# Designing a minibinder against a C_GCAxxG_C_C family protein

## The starting design

We begin with a 79-residue helical minibinder set against a C_GCAxxG_C_C family protein from Bacillota. Nothing here is measured in an experiment: every structure and every effect on binding is a computational prediction.

Target sequence: MTLSELAVQEYTNGFNCSESIIRASNDYYDLNLHEEDMKMMAGFGSGMYTGLTCGALSASIAALSKKIIETKAHDQLDEIRPLSQKVVASFNKKLGHTQCAQIKPKHYTKEHKCKETVRLAAQSLEEVLSQEL

Starting binder: GFEALDALIADGEPLSLGTIYGTAERVVTNMARSGELTEATLDELKRKFRIIMKKNEYEEEDTETLAAAIQLEGQRLMQ

This is the structural model for those sequences.
Amino acid sequence: MTLSELAVQEYTNGFNCSESIIRASNDYYDLNLHEEDMKMMAGFGSGMYTGLTCGALSASIAALSKKIIETKAHDQLDEIRPLSQKVVASFNKKLGHTQCAQIKPKHYTKEHKCKETVRLAAQSLEEVLSQEL
Amino acid sequence: GFEALDALIADGEPLSLGTIYGTAERVVTNMARSGELTEATLDELKRKFRIIMKKNEYEEEDTETLAAAIQLEGQRLMQ
């Protein structure tokens, strides 16, 4: 299954957009996160439930960090900085915005909620990592 | 004021989430510009938008997320 298919599956199982991305990424990239670890993404849903940064984007950066960083960001700035920037740029290109309150007007439906946003966020993460790693 | 918003509630036409969010942004901004934005009027805005979300059959999670977004932006504009 693609990362997008895994993330949409998690979302359909009742996880929020942030939880869906981190859970799919954990499986797809073999991140070795325990269930307890992934709970920290719960509060990032719906842009931290205030319409701020999309939770799927936040979780994409979290997954990237877990995959790349061995000890701390400042030891790997020449890797994590450009990769993070590329993930955000790809996301912004696909969704048109990075903030939940600006994405929902275009991509949210009553039937599917943020499923399309989750699909596109996972595509952005997968594309960037497959091209750059 | 609330006059246009009260008319929107009374109209009962189905509204997209985009229209609801756009209306909220416009109303909060206009009230801030006219000096009408206070803690009391911000609370009333949240109440009215909760009614709009409920009439359009959005779930509590979506309704309260919008209310929180209105609160955050309203407080920012009041300083």
């Amino acid at each position: 299954m693609t990362l997008s298919e895994l993330a949409v599956q998690e979302y359909t199982n009742g996880f929020n957009c942030s939880e869906s991305i981190i859970r799919a990424s954990n499986d797809y990239y073999d991140l070795n996160l325990h269930e307890e670890d992934m709970k920290m993404m719960a509060g990032f849903g719906s842009g931290m439930y205030t319409g701020l940064t999309c939770g799927a984007l936040s979780a994409s950066i979290a997954a990237l960090s877990k995959k790349i960083i061995e000890t701390k960001a400042h030891d790997q700035l020449d890797e994590i900085r450009p990769l993070s920037q590329k993930v955000v740029a790809s996301f912004n290109k696909k969704l048109g915005h990075t903030q939940c309150a600006q994405i929902k007007p275009k991509h949210y439906t009553k039937e599917h909620k943020c499923k399309e946003t989750v699909r596109l966020a996972a595509q952005s993460l997968e594309e960037v990592l497959s091209q750059e790693l | 004021g609330f006059e246009a918003l009260d008319a929107l509630i009374a109209d009962g036409e189905p509204l997209s989430l985009g229209t609801i969010y756009g209306t909220a942004e416009r109303v909060v901004t206009n009230m801030a510009r006219s000096g009408e934005l206070t803690e009391a009027t911000l609370d009333e805005l949240k109440r009215k938008f909760r009614i709009i979300m409920k009439k359009n059959e959005y779930e509590e999670e979506d309704t309260e997320t919008l209310a929180a977004a209105i609160q955050l932006e309203g407080q920012r504009l009041m300083q």

On the binder's helix 2, Leu17 rests against target Lys104 and Tyr108, while Tyr21 covers target Ala101 and Pro105. At the end of helix 3, the backbone of Asn56 hydrogen-bonds to target Lys110. In the following loop, Tyr58 lies against target Tyr108 and Lys110, and Glu59 pairs with target Lys113.

On helix 4, Asp62 forms a salt bridge with target Lys104 and a hydrogen bond with target Tyr108. The rest of this helix follows a target loop: Glu61 and Thr65 meet its Tyr49, Ala68 its Thr50, and Leu72 its Leu52.

Each round makes one or more swaps in the working design, the best so far, and is judged against it.

## The faces of helices 4 and 2

Round 1 checks A68I in silico, and it looks like a large downgrade. Binder Ala68 fits against target Thr50, whereas the isoleucine variant cannot be placed reliably on the target. A branched side chain may be too bulky where helix and loop run so close. Alanine stays.

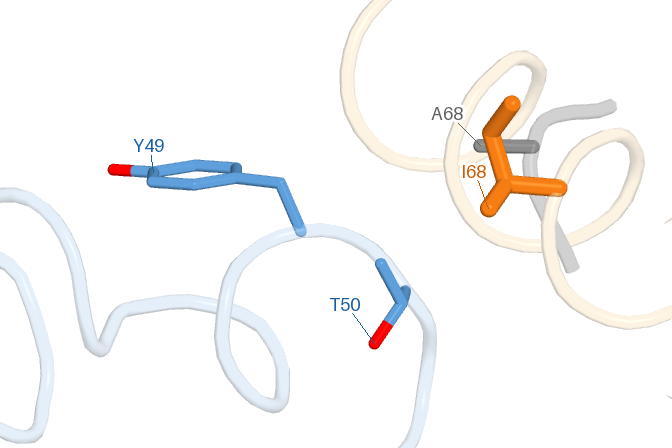
A68I beside target Tyr49 and Thr50, with the old side chain gray, the new one orange and target residues blue. Throughout, dashed lines are the polar contacts of just the one model drawn; a bond that most other predictions lack is treated as absent in the text.

For G18E in round 2, the model expects binding to rise. Glycine on helix 2 only grazes target Pro105, but glutamate lies against its ring. The added surface plausibly helps, as may glutamate's greater preference for helices. G18E enters the working design.

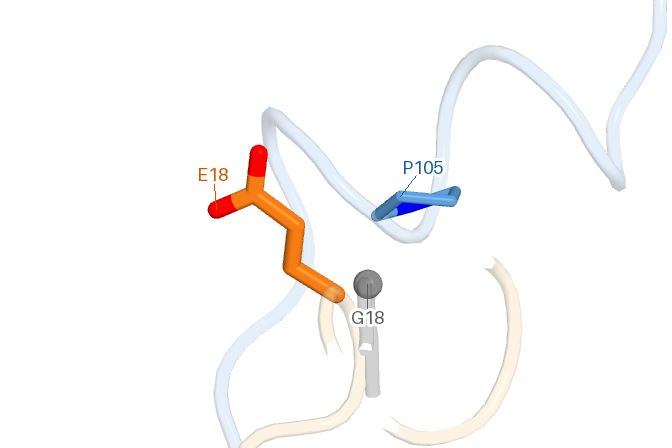
G18E beside target Pro105.

Round 3 puts G12K, Y21H, V28L and E59D on the binder, and predicted binding goes down. Binder positions 12 and 28 make no lasting target contact. His21 still covers target Ala101 and Pro105 and adds a hydrogen bond to the Ala101 backbone. Asp59 keeps the bridge to target Lys113, which binder Asp62 now joins. These contacts do not explain the decline, and the set is dropped.

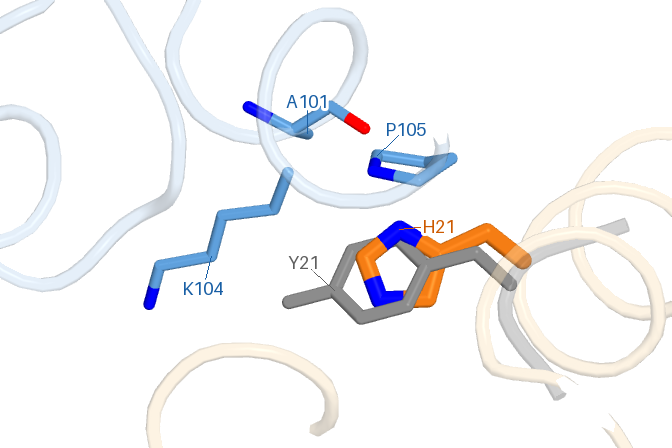
Y21H with target Ala101, Lys104 and Pro105.

## Helix 3 and the positions around it

In round 4, the D62V variant probably binds the target far worse. Valine cannot make the aspartate's bonds to target Lys104 and Tyr108, and no dependable binding arrangement emerges. This version of the binder may rely on those bonds, so Asp62 stays.

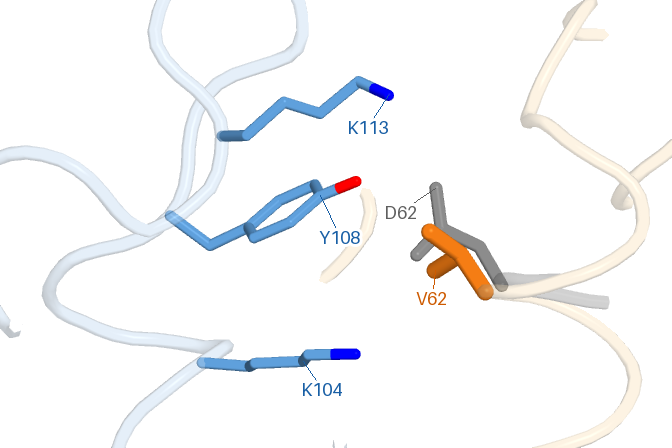
D62V, laid onto the earlier design's pose, with target Lys104, Tyr108 and Lys113.

Round 5's swap, I52V, probably makes no difference to binding. Neither residue holds a target contact from this spot on helix 3, so losing a methyl group presumably goes unnoticed. We keep isoleucine.

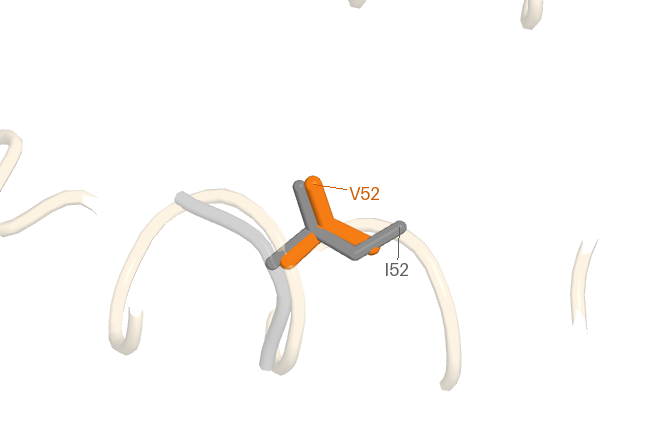
I52V, with no target residue close enough to draw.

The round 6 variant, with D11S, E18L, E39D and F49H, should bind about as well as the working design. Of these binder positions only 18 touches the target, and leucine meets Pro105 as glutamate does. Elsewhere, binder Glu25 gains a hydrogen bond to target Gln102 and binder Leu66 reaches target Ala101, while binder Tyr21 leaves Pro105. Position 18 may need a side chain more than a charge, although the other swaps blur the comparison. None is kept.

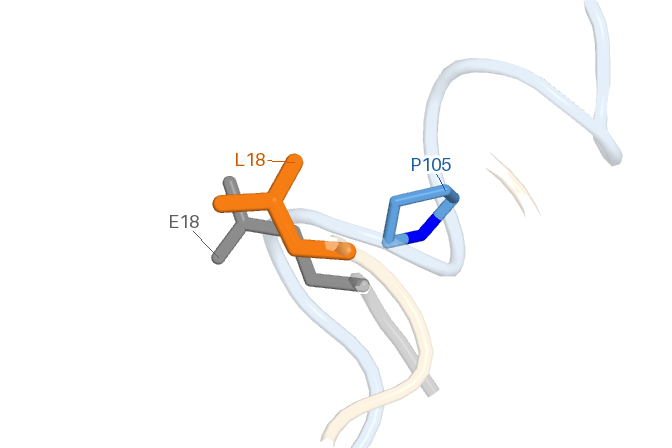
E18L beside target Pro105.

## The turn beside target Lys110

Checked in silico, N56Y in round 7 looks like a downgrade. The hydrogen bond to target Lys110 comes from the binder's backbone and survives the swap, so the contacts offer no explanation. Asparagine often suits the end of a helix, and tyrosine may fit the turn less well. Asn56 remains.

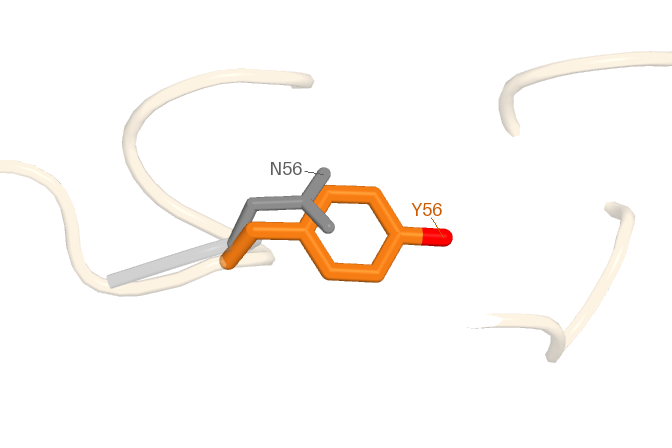
N56Y, with no target residue near enough to show.

For E57G in round 8, the model expects binding to hold. Both residues merely brush target Lys110, which suggests that this loop glutamate contributes little despite the nearby positive charge. The working design is unchanged.

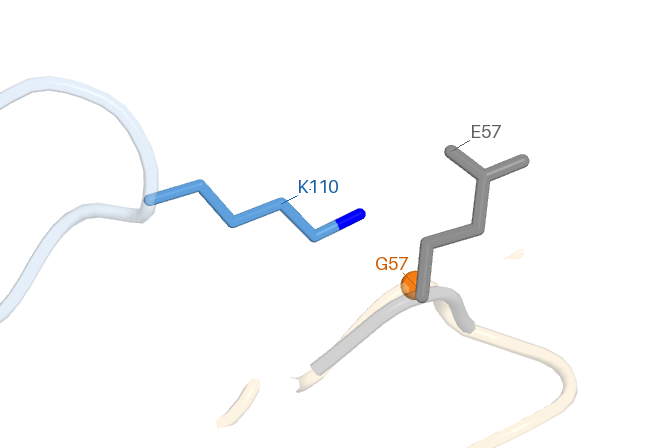
E57G beside target Lys110.

## Across the binding face

Round 9 brings E18Q, Y21T, E59S and A68F, and predicted binding falls steeply. Gln18 and Thr21 both touch target Pro105, but the small threonine loses tyrosine's contact with target Ala101, which binder Leu66 now meets. Ser59 gives up the bridge to target Lys113. Phe68 still contacts target Thr50, though its bulk recalls round 1. Several causes are plausible, none is isolated, and all four swaps are discarded.

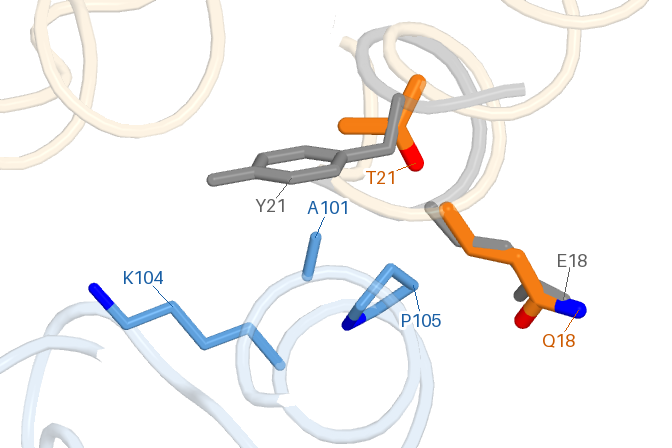
Y21T and E18Q with target Ala101, Lys104 and Pro105.

With E57Y, D62E, T65S and A68H, the round 10 variant probably binds far worse. Its position on the target is too uncertain to read new contacts from. The swaps alter the binder residues facing target Lys110, Lys104 and Tyr108, Tyr49, and Thr50, respectively. Enlarging Ala68 is again a suspect, but only one among several. We keep none of them.

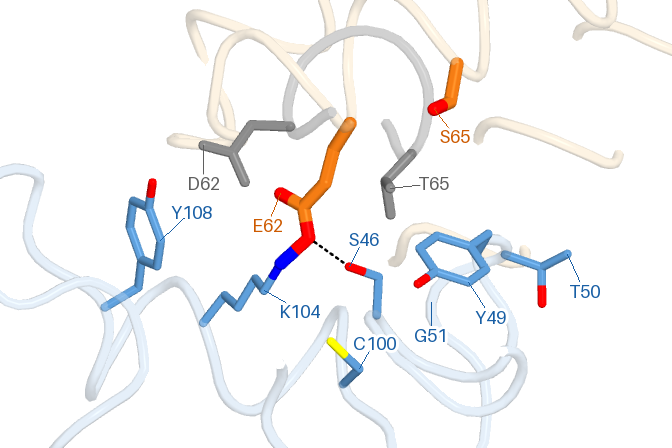
D62E and T65S with target residues including Tyr49, Lys104 and Tyr108.

In round 11, combining Y21E, E59Q, A69N and L72W probably impairs binding severely. The model finds no convincing fit. The set removes the ring over target Ala101 and Pro105 and the charge facing target Lys113. It also enlarges binder Ala69, which skims target Thr50, and binder Leu72, which sits against target Thr50 and Leu52. Any of these could matter, and the set is rejected.

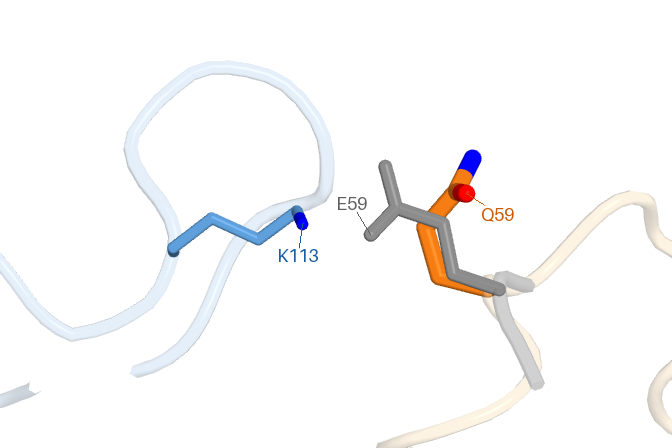
E59Q, laid onto the earlier design's pose, with target Lys113.

## The lysines around target Tyr108

The E59D variant of round 12 should bind about as well as the working design. The shorter acid still bridges to target Lys113, and binder Asp62 pairs with that lysine too. Either acid appears to serve, which points to the other three swaps, or the combination, as the source of round 3's decline. Glu59 stays for now.

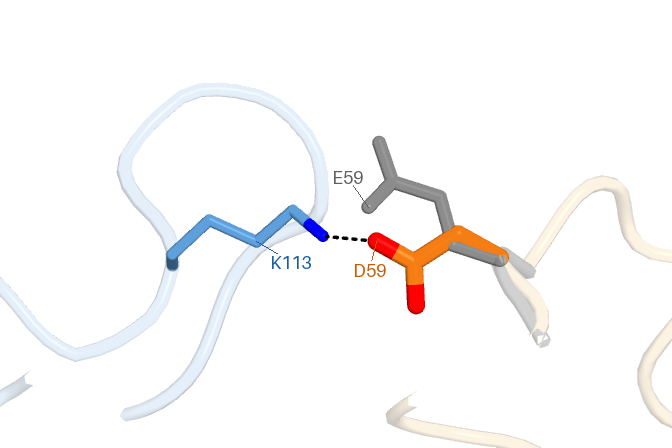
E59D beside target Lys113.

Round 13 checks D62E in silico, and it looks like an upgrade. Aspartate's salt bridge to target Lys104 and hydrogen bond to target Tyr108 give way to glutamate lying against the Tyr108 ring. The extra methylene may offer useful packing, though the contacts alone do not show why the trade pays. Evidently those polar bonds are not essential, and this swap alone does not account for round 10. D62E is carried forward.

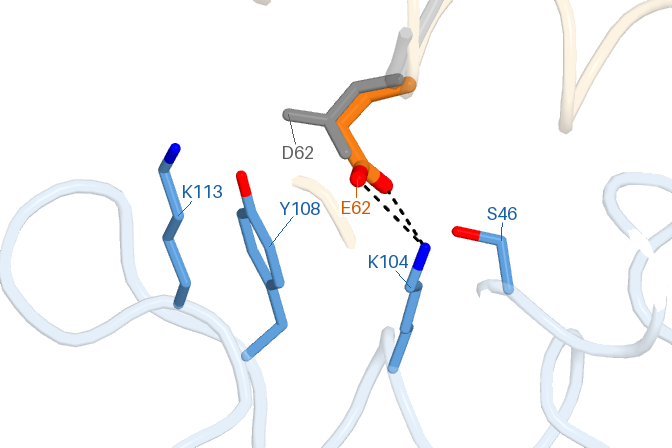
D62E with target Ser46, Lys104, Tyr108 and Lys113.

For A4E, P14E, E59D and E62V in round 14, the model expects binding to rise. Glu4, on helix 1, stays clear of the target. Glu14 forms a salt bridge to target Lys110 from a loop position where proline has no steady contact, and Asp59 keeps the bridge to target Lys113. Val62 nestles against target Lys104 as well as Tyr108, a reminder that lysine's stem is nonpolar.

Other contacts shift too. Binder Leu17, Glu25 and Leu66 gain contacts with target Pro105, Gln102 and Ala101, respectively, while binder Glu61 loses its hold on target Ser46 and Tyr49. All four swaps enter the working design, with no single one credited.

Notice that valine at 62 fares very badly in round 4. Perhaps the new Glu14 bridge supplies anchoring that the earlier variant lacks. The same residue can have different outcomes in different surroundings.

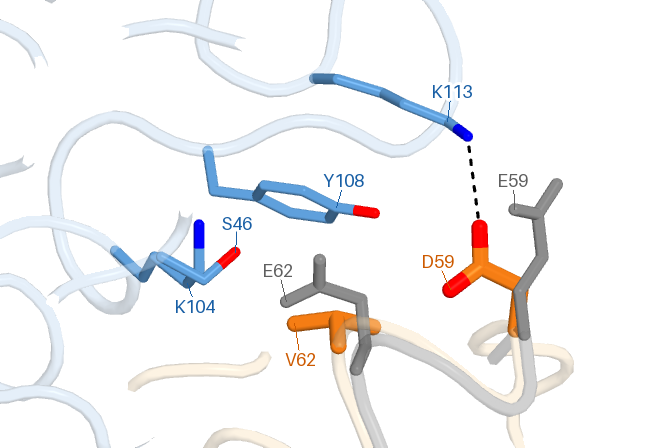
E62V and E59D with target Ser46, Lys104, Tyr108 and Lys113.

## Helix 4 and the target's Thr50 loop

Round 15 puts L72E on the binder, and predicted binding drops sharply. Leucine covers target Thr50 and Leu52, whereas the glutamate variant has no trustworthy placement. A charge is probably costly against this largely nonpolar patch. Leu72 stays.

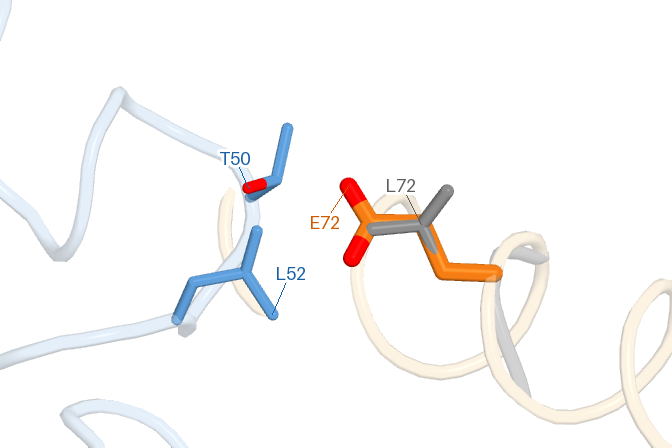
L72E, laid onto the earlier design's pose, with target Thr50 and Leu52.

With E57R, Y58D, E61K and A69I, the round 16 variant probably binds far worse. Again no reliable complex emerges. Binder Tyr58 loses the ring that lies against target Tyr108 and Lys110. Glu57, near target Lys110, and Glu61, near target Ser46 and Tyr49, become positive residues facing a lysine-rich site. Isoleucine may also crowd the space that Ala69 occupies beside target Thr50, Gly51 and Ala101. These effects cannot be separated, and the set is dropped.

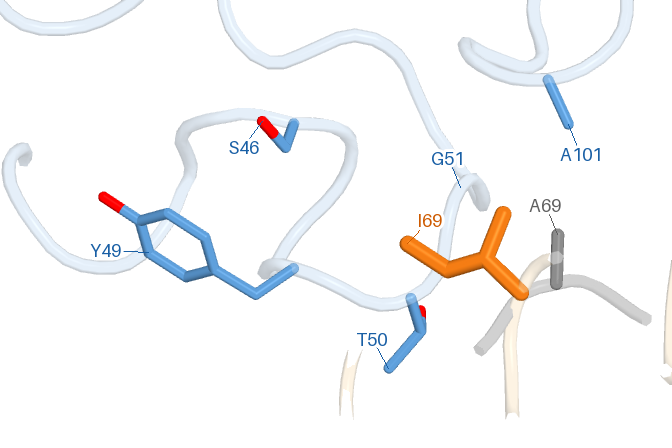
A69I with target residues including Thr50, Gly51 and Ala101.

## The resulting interface

The best design overall comes from round 14 and differs from the start by A4E, P14E, G18E, E59D and D62V. It is predicted to bind far better than the start, with a confidently modelled interface in which binder Glu18 also bridges to target Lys106.

Final binder: GFEELDALIADGEELSLETIYGTAERVVTNMARSGELTEATLDELKRKFRIIMKKNEYDEEVTETLAAAIQLEGQRLMQ

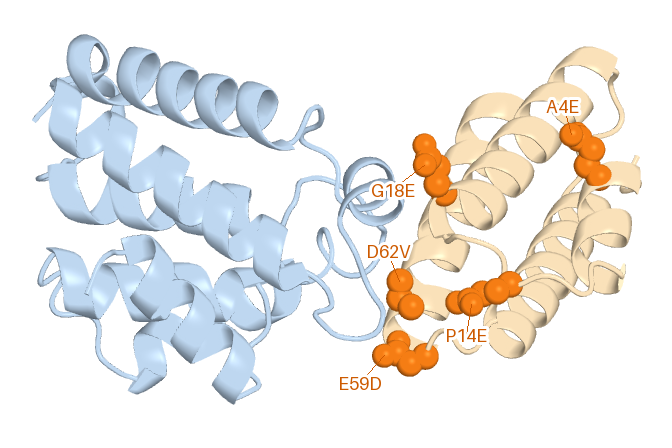
The whole final complex, with the target pale blue, the binder pale orange and side chains that differ from the start as orange spheres.

## What this target wants

The predictions favor a packed center ringed by acids. Binder Leu17, Tyr21, Tyr58, Val62 and Leu66 cover target Ala101, Lys104, Pro105 and Tyr108. Position 18 does better with a side chain that reaches Pro105 than with glycine. Position 62 takes glutamate well, but valine succeeds only alongside the other round 14 swaps.

Around the rim, acids at binder positions 14, 18 and 59 meet target Lys110, Lys106 and Lys113, with either glutamate or aspartate serving at 59. Binder Glu25 hydrogen-bonds to target Gln102, and asparagine is preferred to tyrosine at 56.

Along the target's Thr50 loop, the predictions favor keeping binder Thr65, a small Ala68 and a nonpolar Leu72. The clearest things to avoid are bulk at 68 and a negative charge at 72. Replacing Tyr21 or Tyr58, enlarging Ala69, removing the acid at 59 and adding positive charge near the lysines also look risky, though that evidence comes only from combined swaps.